# Fitting a minibinder to a Nocardioides transferase domain

The site on this 4'-phosphopantetheinyl transferase domain-containing protein from Nocardioides poses a problem of mixed charge. Arginines are spread among acidic residues and small nonpolar patches, and a binder must compensate for the water it strips from any charged group.

Target sequence: MSAPAALVRVDALWRPGLDRAELRAAAEDLAGPLTRLCPRCAGTDHGRPRTADGALSLAYAAGLVVLARAEGTGLRLGVDVEPDPGVGPTPAGLADRAAWTRAEAVLKATGEGLRRDPTSVRADEAWTTALPLPPGWAGTLAVLPARPVEVRWRAHR

Starting minibinder, 85 residues: MFDKDYIKKEIKSLDELAAYVLEKYPSAEEKKFKNGVVLSLAGADIEDFIDKVDEAVEAAEESGKIKVEGKFDLDEGMARLLFAR

Predicted complex (target, then binder):
Amino acid sequence: MSAPAALVRVDALWRPGLDRAELRAAAEDLAGPLTRLCPRCAGTDHGRPRTADGALSLAYAAGLVVLARAEGTGLRLGVDVEPDPGVGPTPAGLADRAAWTRAEAVLKATGEGLRRDPTSVRADEAWTTALPLPPGWAGTLAVLPARPVEVRWRAHR
Amino acid sequence: MFDKDYIKKEIKSLDELAAYVLEKYPSAEEKKFKNGVVLSLAGADIEDFIDKVDEAVEAAEESGKIKVEGKFDLDEGMARLLFAR
Repeated sequence: MSAPAALVRVDALWRPGLDRAELRAAAEDLAGPLTRLCPRCAGTDHGRPRTADGALSLAYAAGLVVLARAEGTGLRLGVDVEPDPGVGPTPAGLADRAAWTRAEAVLKATGEGLRRDPTSVRADEAWTTALPLPPGWAGTLAVLPARPVEVRWRAHR
Repeated sequence: MFDKDYIKKEIKSLDELAAYVLEKYPSAEEKKFKNGVVLSLAGADIEDFIDKVDEAVEAAEESGKIKVEGKFDLDEGMARLLFAR
């Protein structure tokens, strides 16, 4: 008998016109109190954000901030969002922007990031779901371990 | 500081752009993959690094000589992906 599905909350905050520093500040306001630890240098003034209560992942693009949070412990999350023009070459030679955000989200969840080639990501490494973004955007949530979760989506203006 | 006119005139490939950035930030790390380059920096200069990489990408894009798109990830210690579009 399997355990009940975990809950992951995903919040999207639309802030067109903000520069990167302003988007970062907005992300931190959305997330509330965070601690950080850089996986490269162990610094605490940057790096992967954490809360006392659980897992989270942040993504920023072109006036959009997305925050994924899980209640409790034991989950690892990755989220990625990008503008999607629908034409032209895609990053890393992947099929489309959705595939690109899927690979990115998985690599954020594993903690490997872009130090690993996105084309090496297998479909079974994490449970993934597309985010319900409007046309012109692509986004993916990835969850480890690779099991379905309940996803609650909220968009803020 | 990056020389935007030099980038527009002289940089003709993603590899050249990455090398130019690394010359100015020698402590940054480079990872190449099939269709892209990741430049990353850890430490106190992360925000400056991101700003400067964005400037370089913008100048290279404006030149019309290469197709490049930048992406940042503050959560990964300033990972920055430069790739052709």

Every structure and outcome here reflects a computed view of the interface, with nothing measured at the bench. Each design is built from, and compared with, the best so far, called the reference.

## E69→D/D73→F/D75→E

Binder E69 and D75 form salt bridges with target R97 and R36, respectively, while binder D73 grazes target K108. The changes lower predicted affinity. No reliable pose emerges, so altered acid reach cannot be separated from added aromatic bulk.

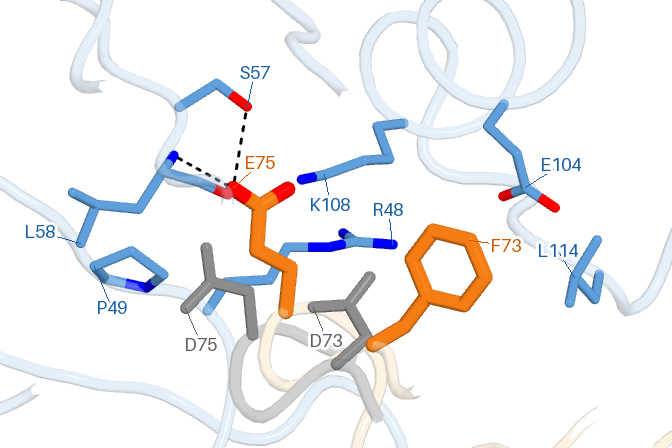
D75→E and D73→F near target R48, P49 and K108, with old side chains gray, new ones orange and target residues blue. Here and below, any dashes link polar atoms that lie close in one sampled model; a bond that most other predictions lack is treated as absent in the text.

## F72→E/E76→Q/F83→M

Binder F72 rests against target R20 and Y60, binder E76 pairs with target R48 and R115, and binder F83 covers target P91. The combination is predicted to be affinity-neutral, and the reference stays. In a shifted pose, E72 pairs with target R20, Q76 hydrogen-bonds to target R115, and M83 skims target A92. New contacts may offset those lost.

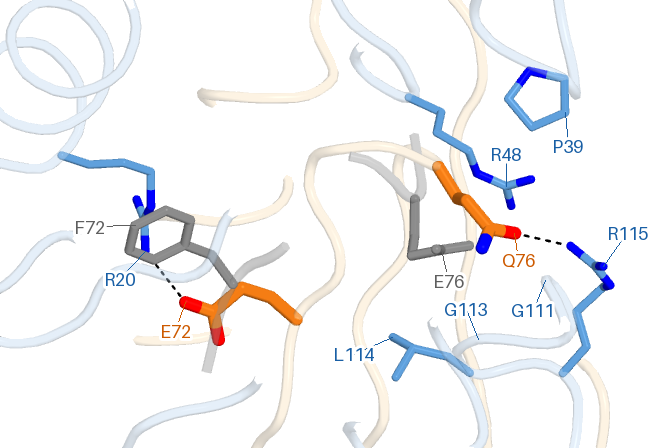
E76→Q and F72→E near target R20, R48 and R115.

## N35→H/D75→T/L81→E

Besides its salt bridge, binder D75 shares a backbone hydrogen bond with target R48; binder N35 and L81 make little or no contact. The modelled variant looks like a much worse binder. Its placement is uncertain, though a branched threonine might distort the loop.

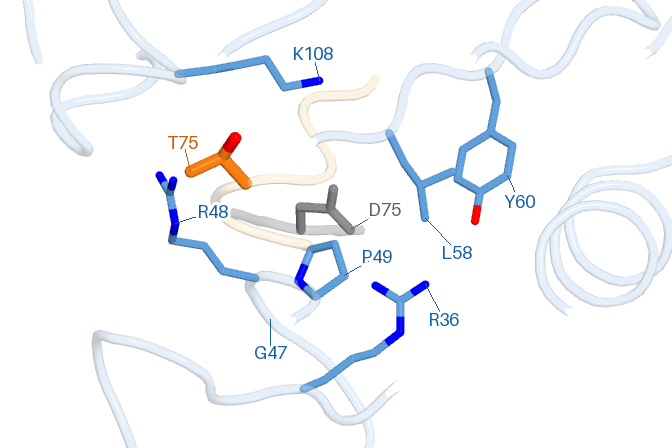
D75→T near target R36, R48 and P49.

## I46→D/E76→L/R85→K

Binder I46 leans on target H46, binder E76 bridges two arginines, and binder R85 brushes target P89. Computed affinity probably stays level, and the changes are not kept. D46 gains a salt bridge to target R36, perhaps compensating for the two that L76 cannot make. K85 finds no lasting partner.

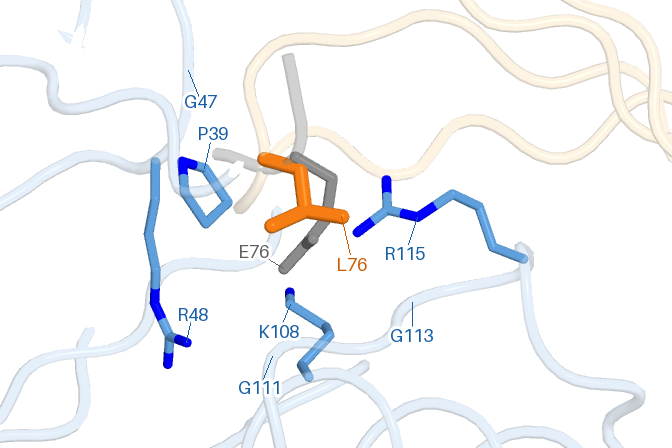
E76→L near target P39, R48 and R115.

## F33→Q/D73→P/L74→K

Binder F33 contacts target A92 and P118, binder D73 lies near target K108, and binder L74 rests on target R24. The predicted interaction suffers greatly, leaving no dependable pose. Proline may disrupt the third strand, and lysine may be repelled by the arginine.

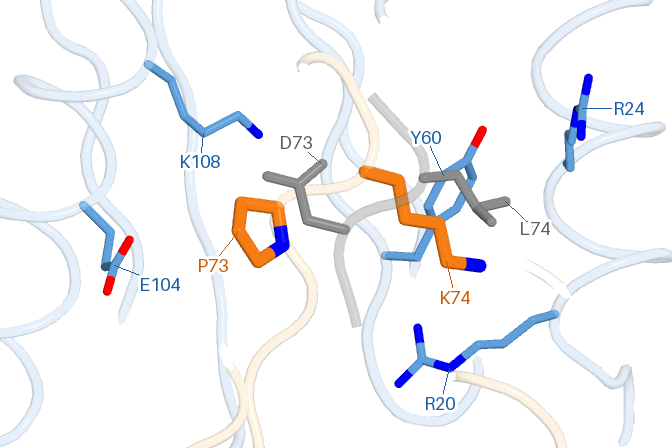
L74→K and D73→P near target R24, Y60 and K108.

## E29→S/I46→K/I50→A

Binder E29 pairs with target R40, while helical I46 and I50 meet target H46 and R20. This design is predicted to underperform the reference. Its geometry is unresolved, but losing an acid and two nonpolar surfaces is a plausible cost.

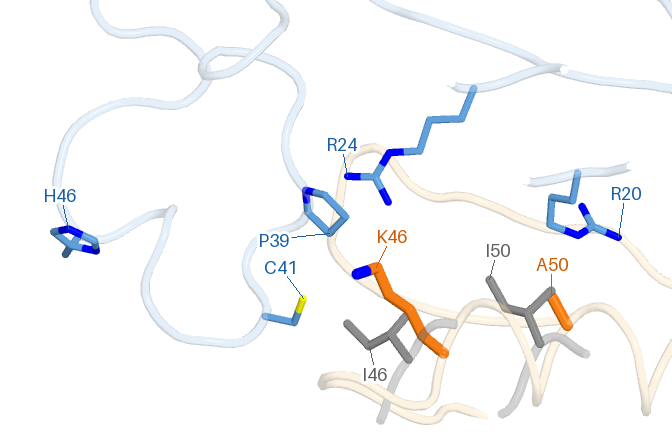
I46→K and I50→A near target H46 and R20.

## D54→E/D75→S/L82→A

Binder D54 pairs with target R20, and binder D75 engages target R36, R48 and P49; binder L82 has no steady partner. Predicted affinity is raised, and all three changes enter the new reference.

The pose shifts. E54 keeps the salt bridge, A82 just reaches target P91, and S75 hydrogen-bonds to the backbone of target G47 through both its backbone and its hydroxyl. Binder K71 gains contact with target W100, although binder E29 loses its salt bridge. A small hydrogen-bond donor may suit the exposed glycine backbone, but serine's contribution is not isolated.

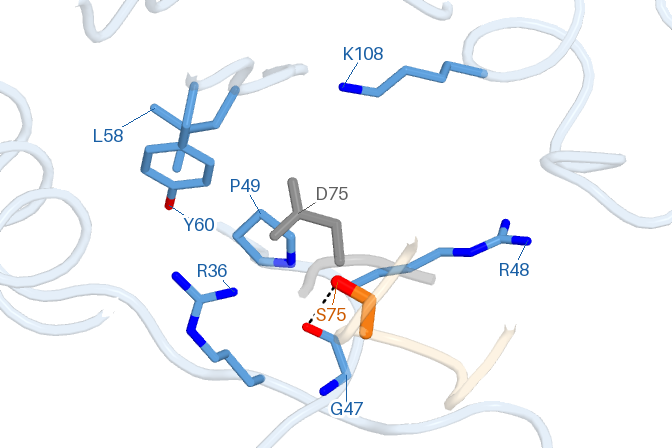
D75→S near target R36, G47 and R48.

## D51→E/D73→K/R85→S

Binder D51 pairs with target R20, binder D73 now lies against target L114, and binder R85 bonds backbone to backbone with target T90. The combination is predicted to be strongly affinity-reducing. No trustworthy pose results; one possibility is repulsion between the new lysine and target K108.

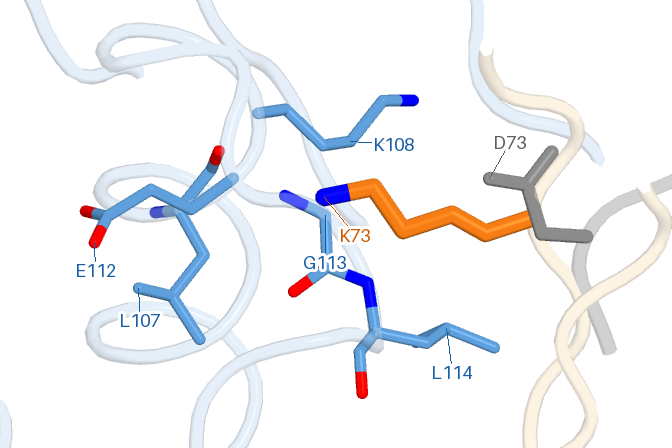
D73→K, laid onto the reference pose, near target K108 and L114.

## F33→S/S75→H/R80→F

Binder F33 covers target R116 and D117, and binder S75 holds target G47. Binder R80 pairs with target E104 and hydrogen-bonds to the target backbone at G113, L114 and R116. In the model this looks like a far weaker binder, with no settled placement. Phenylalanine cannot reproduce the arginine's polar network, which may explain part of the loss.

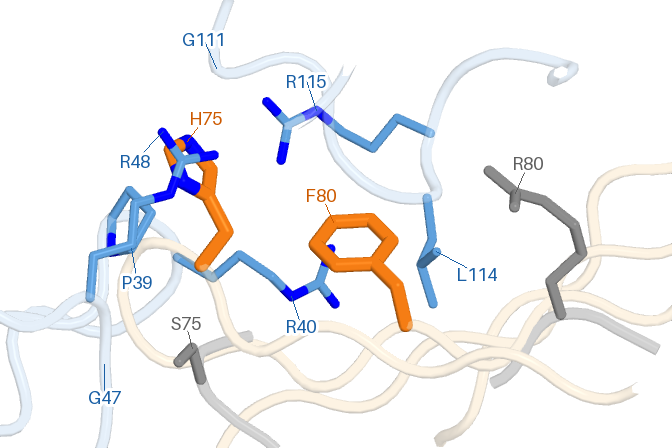
R80→F and S75→H, laid onto the reference pose, near target G47, L114 and R115.

## L41→Q/E69→K/F72→M

Binder E69 sits against target P91 and W100 and forms a salt bridge with target R97. Binder L41 and F72 only graze target R40 and L114. Computed affinity probably rises far above the reference, and all three changes are carried forward.

Q41 makes a backbone hydrogen bond to target R40, while M72 has no stable contact. K69 keeps the packing, which its methylene chain may suit, but brings positive charge close to target R97. These contacts do not explain so large a gain.

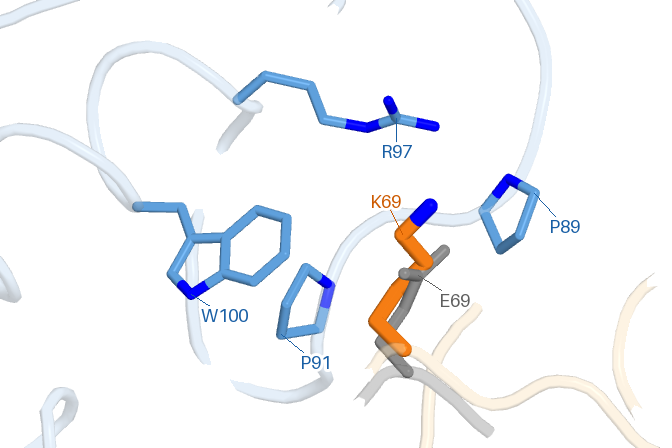
E69→K near target P91, R97 and W100.

## S75→D/E76→L/R85→K

Binder S75 bonds to target G47, binder E76 to target R40, R48 and R115, and binder R85 to target T90. The modelled interaction suffers badly. D75 pairs with target R24 and R36 but lacks the hydroxyl bond, L76 retains only packing, and K85 keeps its backbone bond. Since E76→L and R85→K appeared earlier in a neutral design, either serine matters or the shifted pose depends more on the other replaced residues.

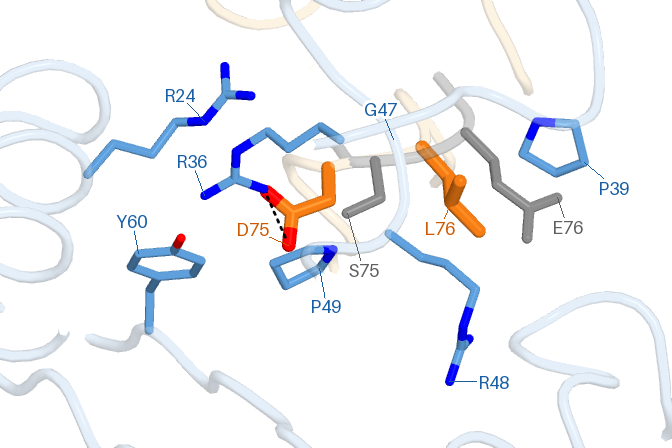
S75→D and E76→L near target R24, R36, P39 and G47.

## N35→L/K71→R/D73→Y

Binder K71 bridges target D80 and E82 while lying along target W100, E104 and L114. Binder N35 and D73 touch target A92 and L114. The design is expected to underperform the reference by a wide margin. Its pose is indeterminate; the larger arginine and tyrosine may crowd this region.

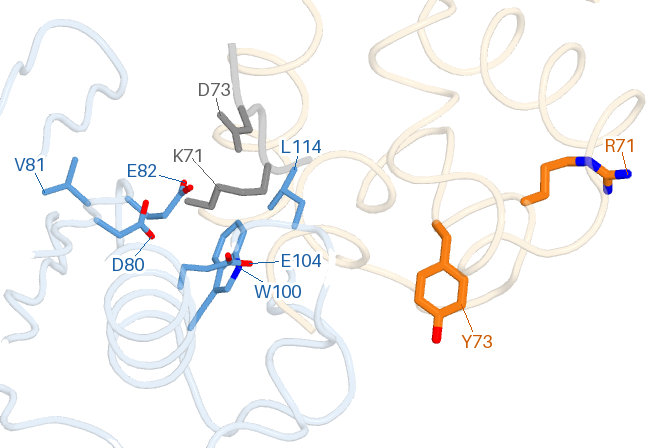
K71→R and D73→Y, laid onto the reference pose, near target D80, E82 and L114.

## N35→Y/I50→Y/E76→S

Binder N35 and I50 contact target A92 and R20, and binder E76 pairs with target R48 and R115. Predicted affinity is sharply lowered. Without a reliable structure, added bulk and lost charge are both candidate causes.

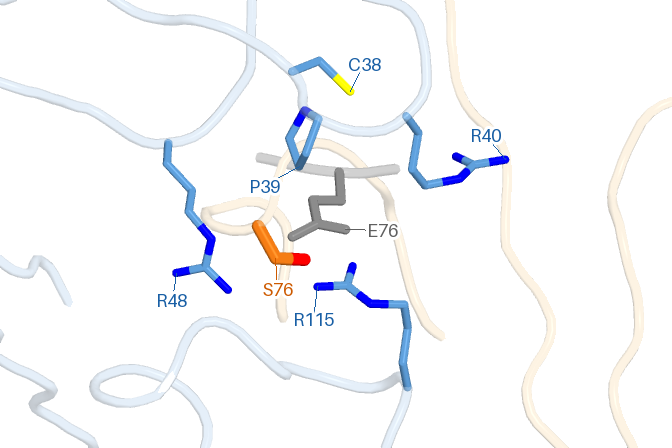
E76→S, laid onto the reference pose, near target R40, R48 and R115.

## S40→D/D51→E/S75→Y

Binder S40 skims target R40, binder D51 pairs with target R20, and binder S75 bonds to target G47. The set is computed to be affinity-reducing. D40 gains a salt bridge to target R40, but E51 loses its partner. Y75 extends over target P49 and Y60 without serine's side-chain bond. The added contacts apparently fail to repay the losses.

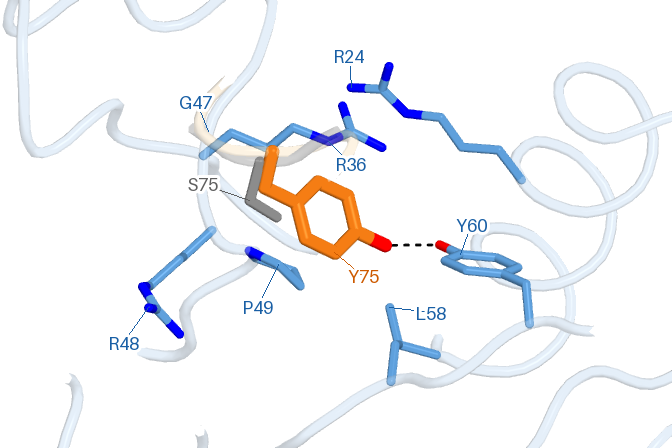
S75→Y near target G47, P49 and Y60.

## A42→L/E54→D/K71→N

Binder A42 brushes target R40, binder E54 pairs with target R20, and binder K71 bridges target D80 and E82. The prediction suggests a much poorer binder, with no well-defined pose. Aspartate at 54 reached its partner in the starting design, so suspicion falls more on the short, neutral asparagine.

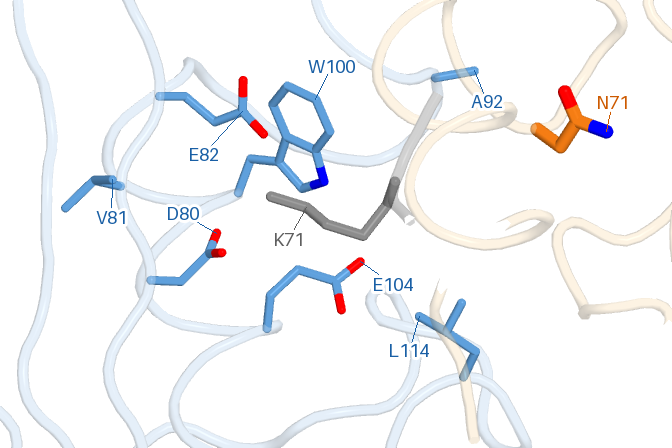
K71→N, laid onto the reference pose, near target D80, E82 and W100.

## D54→E/D75→S/L82→A with L41→Q/E69→K/F72→M

The best design overall carries these six changes. Its interface is confidently modelled, and it is predicted to bind far better than the start.

Final sequence: MFDKDYIKKEIKSLDELAAYVLEKYPSAEEKKFKNGVVLSQAGADIEDFIDKVEEAVEAAEESGKIKVKGKMDLSEGMARLAFAR

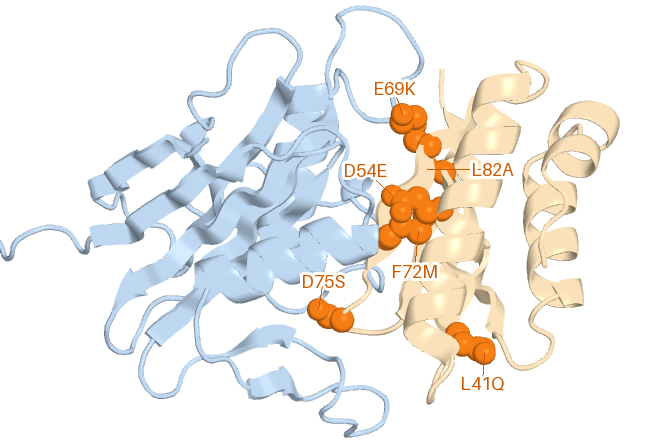
The final complex, with the target pale blue, the binder pale orange and changed side chains as orange spheres.

## What the target asks of a binder

Because the changes come in groups, preferences at single positions remain inferences. The predictions favor charge matched locally: binder K71 against target D80 and E82, binder R80 against target E104, and binder D51 and E54 around target R20. Binder E76 complements target R48 and R115, although the starting design tolerates its loss.

They also favor a small hydrogen-bond donor at binder position 75, nonpolar packing from binder F33 and I50, and a long side chain at 69 over target P91 and W100, where the salt bridge is dispensable. They disfavor designs that replace binder K71, R80 or D73, enlarge binder S75, or lengthen binder D51. Extra salt bridges to the target's arginines do not by themselves ensure better predicted binding.